Side-chain swaps in a nanobody modelled against Single-minded 2

Target sequence, from the hemipteran protein Single-minded 2: MFMFRASLDLKLIFLDARVSQLTGYEPQDLIEKTLYHYIHGNDIHNMRLSHHTLLLKGQVTTKYYRLLAKDGGWVWVQSYATIVHNSRSSRPHCIVSVNYVLR

Starting nanobody sequence: QVQLQESGGGLVQAGGSLRLSCAASRSGVIIVIMNWYRQPPGMQRELVATIIIGGSTNYADSVKGRFTISRDRARNTVYLQMNSLKPEDTGVYYCNADIADLEIESAYDYWGQGTQVTVSS

A model of the two together, with the target as the first chain:
């Protein structure tokens, strides 16, 4: 599993280093990119629904979705996401996601 | 860094009840999955109950209707209410959690040390 932070529109802010061994990307390859760029076209609709649920309810477990790996193949992922408030500043809320890559 | 601590185990008569607790050692964590496992004497560890972020639960068939997993969101604590206990429920009960640690910006799984539950006939 690996963790990421994203803005509320799923633009990636930070990823833990284990993303590299699970997907082939280094964290810096993904920073400032939208997660949607890496999601298989047939999974976009379900991801939009999960994203909507997350914004409304503050938490979501996604269905399994395909993430484009650096080698050009697909890996199956399930994400457990929540909205987090920055308790030390007036900074906007962000998304924290714990992501499970199926093998 | 983060530690899980079980409590509430002990000796109880068959038909009795116990409530187990599992608490994370500090704030700044998000529990995304919490499991209760048990290890009966001389047997392999087995999954008993699961609760995930958002509140969905799942139970082993052997405990359905008798055990209830719940969480206190404010305290980062998960409970296992065990009713109608049987001698076959005897074992060491472990909590296991997948935790997003907001201080180190990473997610890991953690195990508690275990708490003994003994159900006498």
């Amino acid at each position: 599993m690996f963790m990421f932070r994203a803005s509320l529109d799923l633009k990636l802010i930070f990823l833990d280093a284990r993303v590299s061994q699970l997907t082939g990307y280094e964290p810096q390859d993904l920073i400032e990119k939208t997660l949607y760029h890496y999601i298989h076209g047939n999974d976009i609709h379900n991801m939009r629904l999960s994203h909507h649920t997350l914004l409304l309810k503050g938490q979501v477990t996604t269905k399994y979705y395909r993430l484009l790996a650096k080698d050009g193949g697909w890996v199956w992922v399930q994400s457990y996401a929540t909205i987090v408030h920055n308790s030390r500043s007036s900074r906007p809320h962000c998304i924290v996601s714990v992501n499970y890559v199926l093998r | 860094q983060v530690q899980l601590q079980e409590s509430g185990g002990g000796l109880v008569q068959a038909g009795g009840s116990l409530r187990l607790s599992c608490a994370a050692s500090r704030s700044g964590v998000i529990i995304v999955i919490m499991n209760w496992y048990r290890q009966p004497p001389g047997m392999q560890r087995e999954l008993v109950a699961t609760i995930i972020i958002g509140g969905s639960t799942n139970y082993a068939d052997s405990v359905k209707g008798r055990f209830t997993i719940s969480r206190d969101r404010a305290r980062n604590t998960v409970y296992l209410q065990m009713n109608s206990l049987k001698p076959e429920d005897t074992g060491v009960y472990y909590c296991n959690a997948d935790i997003a640690d907001l201080e180190i910006e990473s997610a890991y799984d953690y195990w508690g040390q275990g708490t003994q539950v003994t159900v006498s006939s």

The site lay mainly on the target's β-strands, including Met3, Arg5, Phe14, Gln59, Thr61, Tyr80, Thr82, Val96, Val98 and Tyr100, together with Met1 in a loop and Arg18 in a helix. The nanobody's CDR1 and CDR2 loops gathered around the target's Tyr80, while CDR3 reached toward its two arginines. Residues are numbered sequentially along each chain, without an antibody numbering scheme, and every swap refers to the nanobody. All structures and binding effects here are computed estimates that only experiments could confirm.

The first variant, G54N+L102R+D109K, came out far behind the starting design in the prediction. It had no reliable pose. Originally, the CDR2 backbone at Gly54 had hydrogen-bonded to the target's Gln59, and in CDR3 Leu102 had rested on the target's Val96 while Asp109 grazed its Met1. Arginine may suit a valine surface poorly, but the three effects could not be separated.

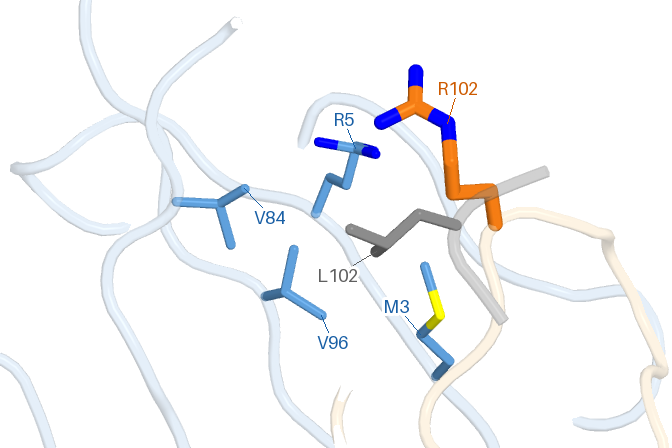
L102R laid onto the earlier pose near target Val84 and Val96, with the old side chain gray, the new one orange and target residues blue. Dashes in these pictures mark polar contacts in a single prediction; the description keeps to bonds found in a majority of the models.

V32L+I33V+D98P was a far poorer predicted binder. In CDR1, Leu32 added a contact with the target's Thr82, but the shorter Val33 no longer reached its Tyr100. Proline at CDR3 position 98 touched that tyrosine without the aspartate's hydrogen bond. The nanobody's Ile53 also left the target's Tyr80 and Thr82, suggesting a disturbance across several loops.

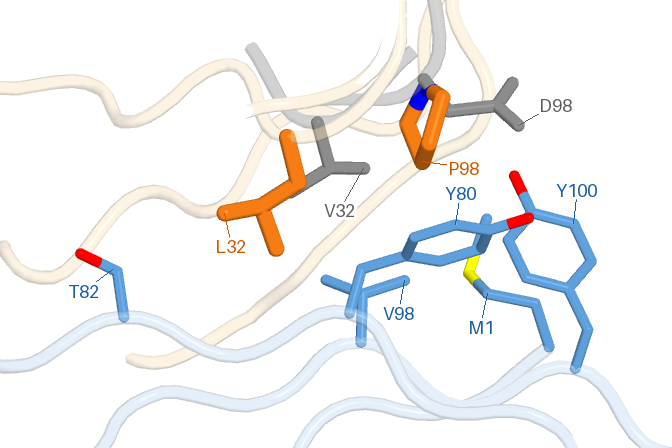
V32L and D98P with target Tyr80, Thr82, Val98 and Tyr100.

I30K alone produced a large predicted loss. Ile30, in CDR1, had lain against the target's Thr82 and Val96, and with lysine the model could not place the nanobody confidently. A flexible, charged chain was probably a poor substitute for a branched hydrocarbon on this largely nonpolar patch.

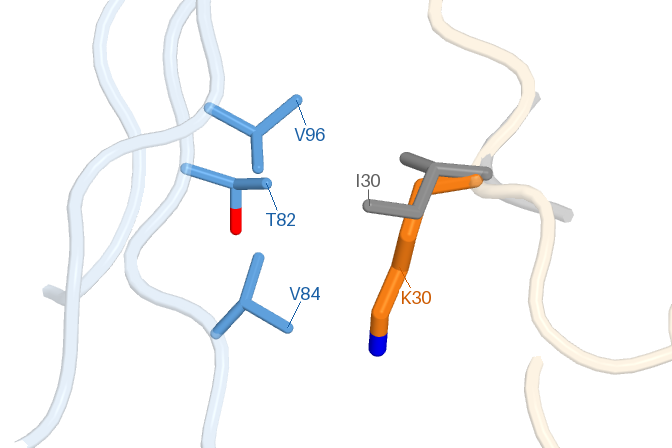
I30K laid onto the earlier pose beside target Thr82, Val84 and Val96.

With D109K alone, the nanobody was predicted to bind more tightly, and this became the best design so far. Lysine only brushed the target's Met1, as aspartate had, although the nanobody's Ala107 now settled against that methionine. The charge reversal may have shifted CDR3 favorably, but the contacts explained little of the gain.

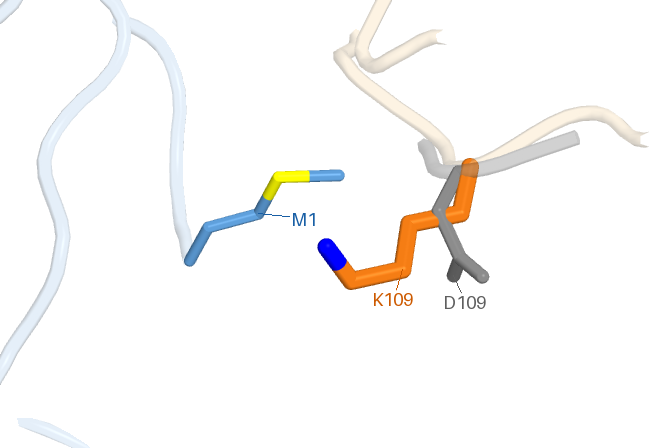
D109K beside target Met1.

Adding S106R left predicted binding about the same, and it was not kept. This CDR3 serine had lightly touched the target's Met3 and Asp16. Arginine brought a positive charge near the target's Arg18, and the nanobody's Asp98 lost contact with the target's Met1, neither at an evident cost.

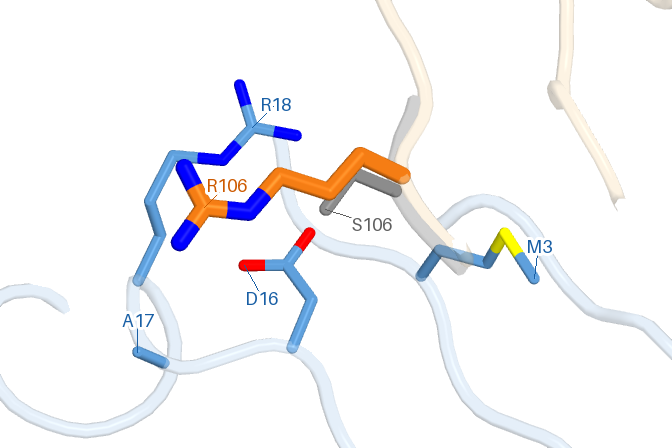
S106R among target Met3, Asp16 and Arg18.

M34A+S106R+Y108D scored above the best design so far in the prediction and replaced it, carrying D109K along. Arg106 now lay against the target's Arg18, and Asp108 formed a salt bridge to that arginine, which Tyr108 had only skimmed. An acid could plausibly ease the meeting of two positive side chains. Position 34, in CDR1, made no lasting target contact before or after, so any contribution from it was presumably indirect. No one swap could be credited.

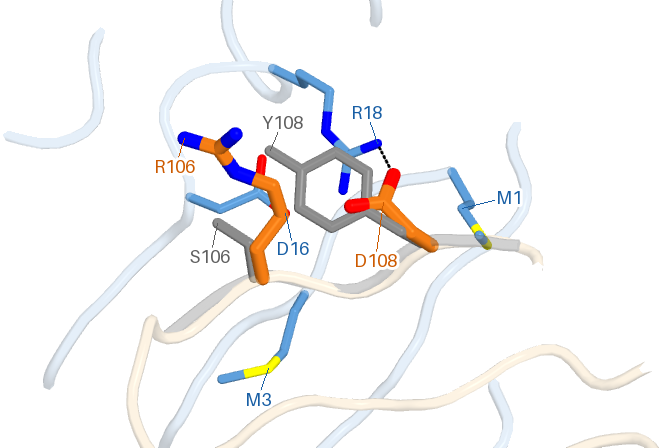
S106R and Y108D with target Asp16 and Arg18.

For I52L+D98P+R106F, the prediction was far weaker binding. No dependable pose emerged. The swaps altered Ile52 of CDR2, which had sat on the target's Thr61 and Tyr80, Asp98, which had hydrogen-bonded to its Tyr100, and Arg106 beside its Arg18. Proline restricts the backbone and may have distorted CDR3, though either other swap could also have mattered.

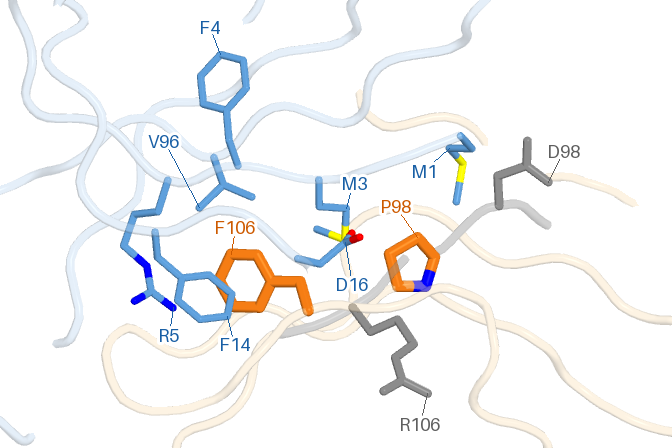
R106F and D98P with target residues including Met1, Met3 and Asp16.

I33F+I53Y+E105M fell far behind in the prediction. Both new rings touched the target's Tyr80, but position 33 lost its Tyr100, and position 53 lost its Gln59, Thr82 and a backbone hydrogen bond to its Thr61. In CDR3, Met105 spread over the target's Met3 to Arg5 and Phe14 without the glutamate's salt bridge to Arg5. The nanobody's Ile30 also lifted off, perhaps because the rings prevented close seating.

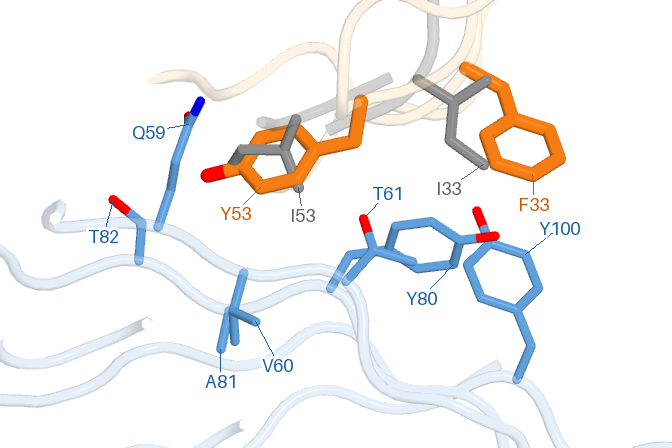
I53Y and I33F around target Gln59, Thr61, Tyr80 and Tyr100.

E105D made no appreciable difference to predicted binding and was set aside. The shorter acid preserved the salt bridge to the target's Arg5 and the contact with its Phe14, while the backbone of the nanobody's Leu102 gained a hydrogen bond to that arginine. Either length of acid appeared to serve.

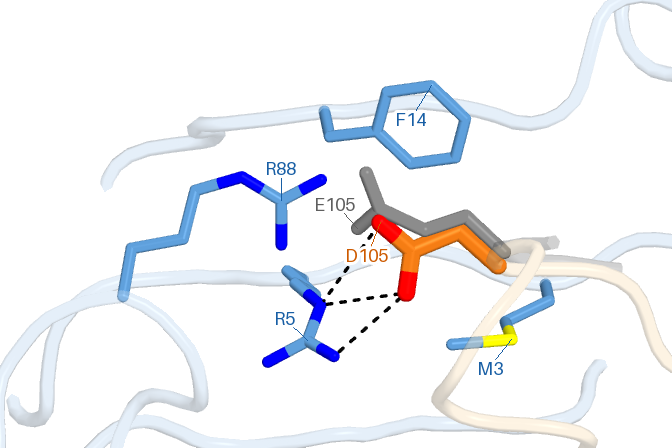
E105D near target Met3, Arg5 and Phe14.

E105W was a poorer predicted binder. Tryptophan covered the target's Met3, Arg5, Phe14 and Val96, but could not form a salt bridge. Taken with the aspartate result, this suggested that pairing with the target's Arg5 was worth more than broader nonpolar coverage.

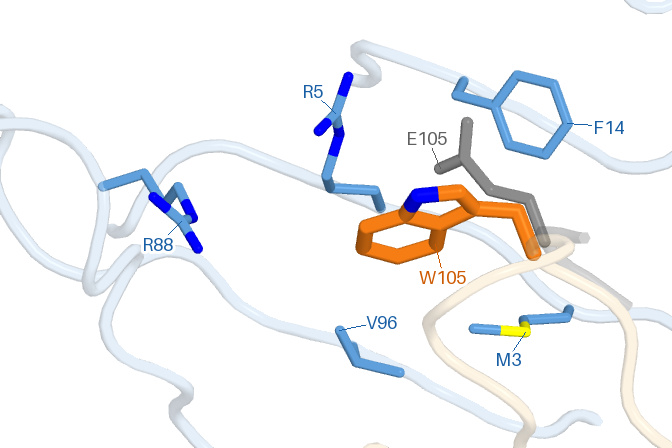
E105W with target Met3, Arg5, Phe14 and Val96.

I52V+D101N+L102N brought a large predicted loss. The smaller Val52 kept the target's Tyr80 but missed its Thr61. In CDR3, position 101 remained marginal, while polar Asn102 made only glancing contacts where leucine had rested on the target's Val96. The nanobody's Arg106 also left the target's Arg18. Thinner hydrophobic packing in two loops was a plausible cause.

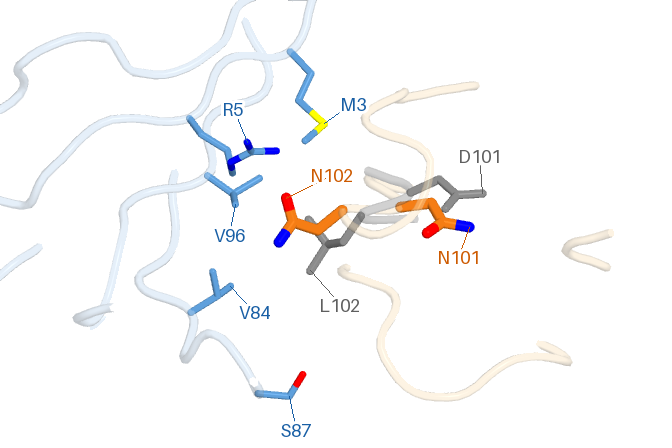
L102N and D101N near target Met3, Arg5, Val84 and Val96.

L102F by itself was predicted to bind far more weakly. The ring reached the target's Met3 and Val84 as well as Val96, but the nanobody's Ile30 lost its own contact with that last valine. The two binder residues seemed to share a confined patch, where being hydrophobic was not enough and a bulkier group could displace its neighbor.

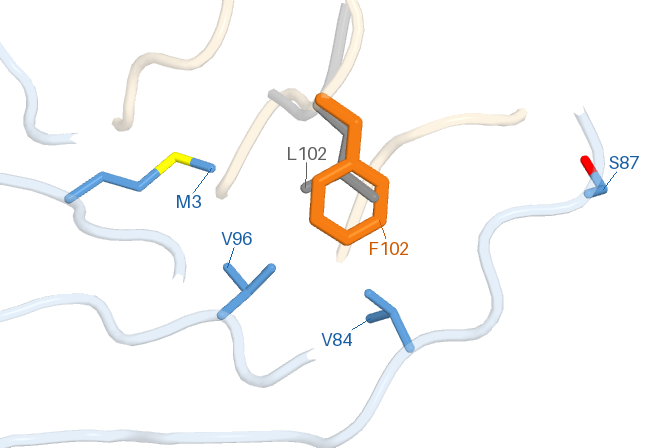
L102F against target Met3, Val84 and Val96.

I30E+I53Y+R106K scored far below the best design so far in the prediction. Glu30 merely grazed the target's Thr82, where isoleucine had covered Thr82, Val84 and Val96. Tyr53 retained the side-chain packing but lost the backbone hydrogen bond to the target's Thr61. Lys106 scarcely met the target's Arg18, and the salt bridge from the nanobody's Asp108 disappeared. The result was consistent with charge being unwelcome at position 30, without isolating that effect.

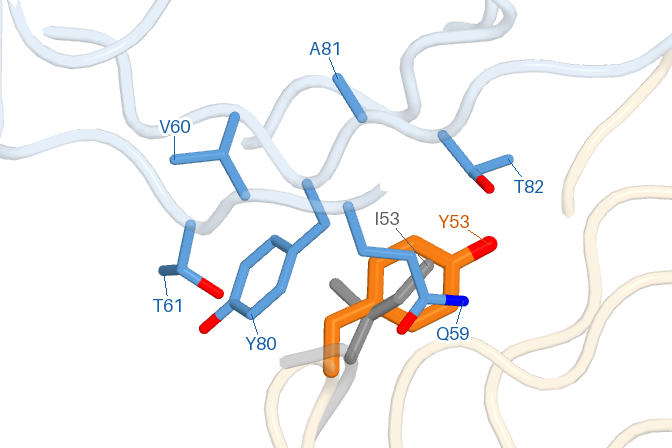
I53Y with target Gln59, Thr61, Tyr80 and Thr82.

D98Y came out behind in the prediction. Tyrosine still touched the target's Met1 but made no hydrogen bond to its Tyr100. The nanobody's Ile33 lost that tyrosine too, and its Ala107 lost the methionine, so the large ring may have crowded its neighbors.

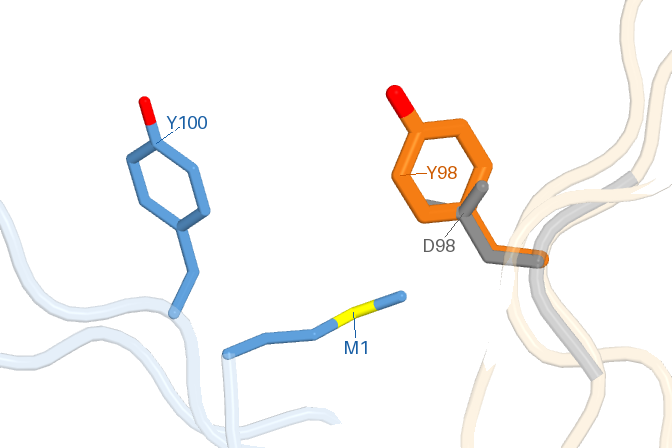
D98Y beside target Met1 and Tyr100.

D98N+E103S+R106K also gave a predicted loss. Asn98 kept the hydrogen bond to the target's Tyr100 but left its Met1. Ser103, in CDR3, gave up a faint contact with the target's Arg88, and Lys106 met its Arg18 only loosely. Keeping the hydrogen bond was evidently insufficient to offset these changes together.

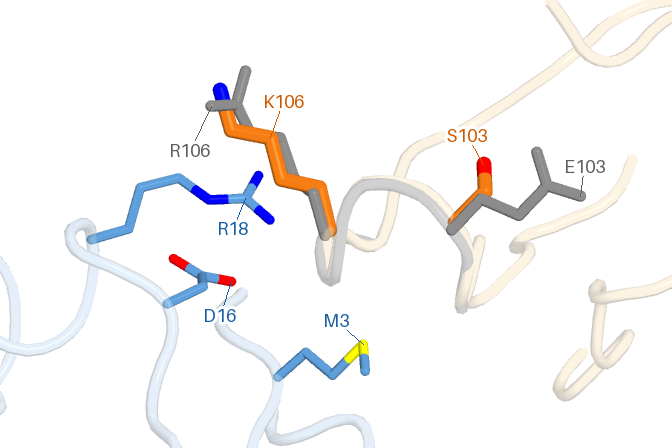
R106K and E103S with target Met3, Asp16 and Arg18.

Weaker binding was predicted for I30A+A107P+K109R. Ala30 was too short to cover the target's Val84 and Val96, and Arg109 stayed as peripheral as lysine. Pro107 preserved the backbone hydrogen bond to the target's Arg18 and added packing, yet the nanobody's Arg106 and Asp108 both disengaged from that arginine. Either region could have accounted for the loss.

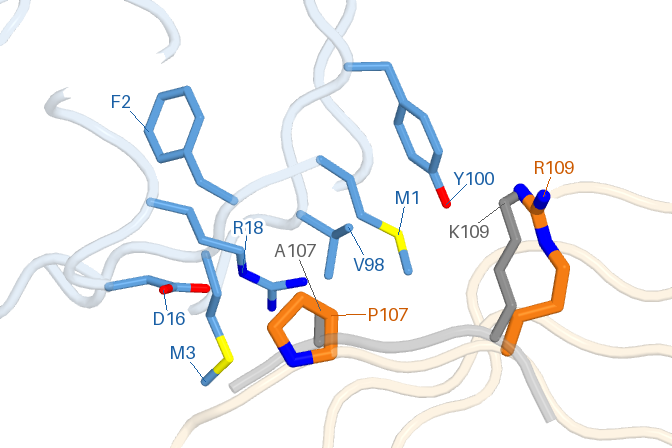
A107P and K109R near target Met1, Met3, Arg18 and Val98.

D98I finished about level in the prediction and was not adopted. Isoleucine held the contact with the target's Met1 without hydrogen-bonding to its Tyr100, so that bond appeared dispensable, and tyrosine's bulk became the likelier reason for its earlier loss. The nanobody's Ile30 also slipped off the target's Val96 here, a caution against blaming that lost contact alone for the L102F result.

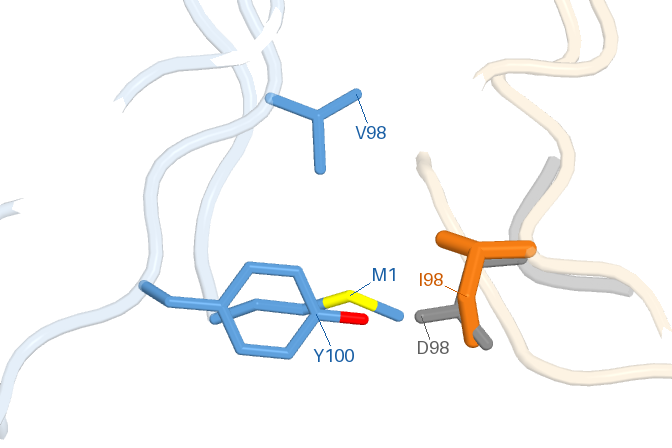
D98I among target Met1, Val98 and Tyr100.

I30V+I53R+D101T was a much poorer predicted binder. Val30 kept only a slight touch on the target's Thr82, and Thr101 had no persistent contact. Arg53 hydrogen-bonded to the target's Gln59 and Thr82 but abandoned its Tyr80. The nanobody's Ile33, Ile52 and Gly54 each lost an interaction as well, suggesting that the new polar bonds could not make up for the loosened fit.

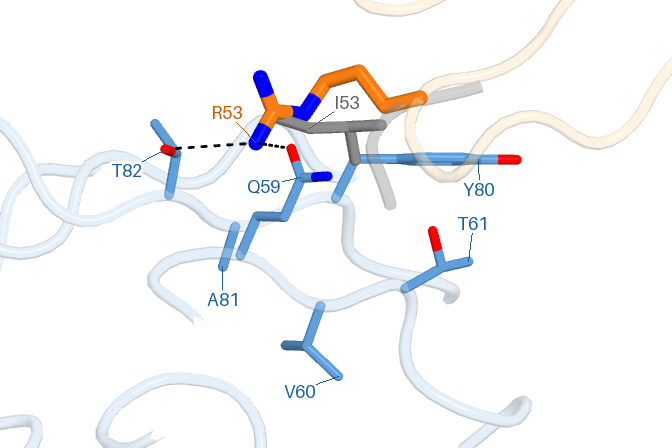
I53R with target Gln59, Thr61, Tyr80 and Thr82.

The reversal D108Y left the prediction essentially unchanged, and Asp108 was retained. Tyrosine only skimmed the target's Met1 and Arg18, so the salt bridge to that arginine seemed unnecessary. Since S106R alone had also been neutral, M34A may have contributed to the earlier triple gain, though it was never tried by itself.

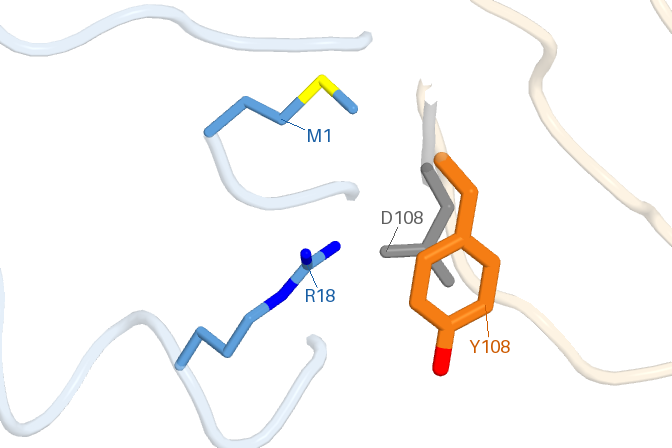
D108Y near target Met1 and Arg18.

The best design overall carried M34A+S106R+Y108D+D109K and was predicted to bind far more tightly than the start. Its confidently modelled interface also included framework Arg73, which lay against the target's Gln59 and hydrogen-bonded to its Thr82.

Final nanobody sequence: QVQLQESGGGLVQAGGSLRLSCAASRSGVIIVIANWYRQPPGMQRELVATIIIGGSTNYADSVKGRFTISRDRARNTVYLQMNSLKPEDTGVYYCNADIADLEIERADKYWGQGTQVTVSS

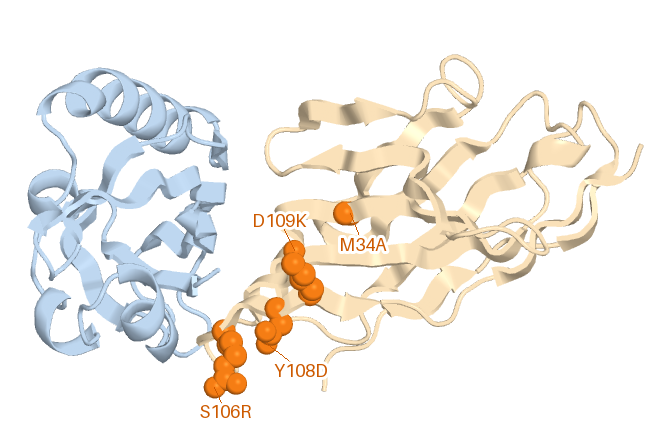
The final complex, with the target pale blue, the nanobody pale orange and side chains that differ from the start as orange spheres.

The predictions favored medium-sized aliphatic side chains on this target's strands. The clearest cases were the nanobody's Ile30 and Leu102, over the patch formed by the target's Thr82, Val84 and Val96, where lysine at 30 and phenylalanine at 102 were each very costly. They also favored keeping the nanobody's Val32, Ile33, Ile52 and Ile53 around the target's Tyr80, with CDR2 backbone hydrogen bonds to its Gln59 and Thr61, although these positions were changed only in combinations.

In CDR3, the predictions favored an acid of either length at 105 facing the target's Arg5, aspartate or isoleucine over tyrosine at 98, and lysine over aspartate at 109. Alanine at CDR1 position 34 and arginine at 106 were supported as part of a set, while 108 accepted aspartate or tyrosine. The changes to avoid, on this computed evidence, were charge on the valine patch and bulky aromatic replacements at 98, 102 and 105, even where they touched more of the target.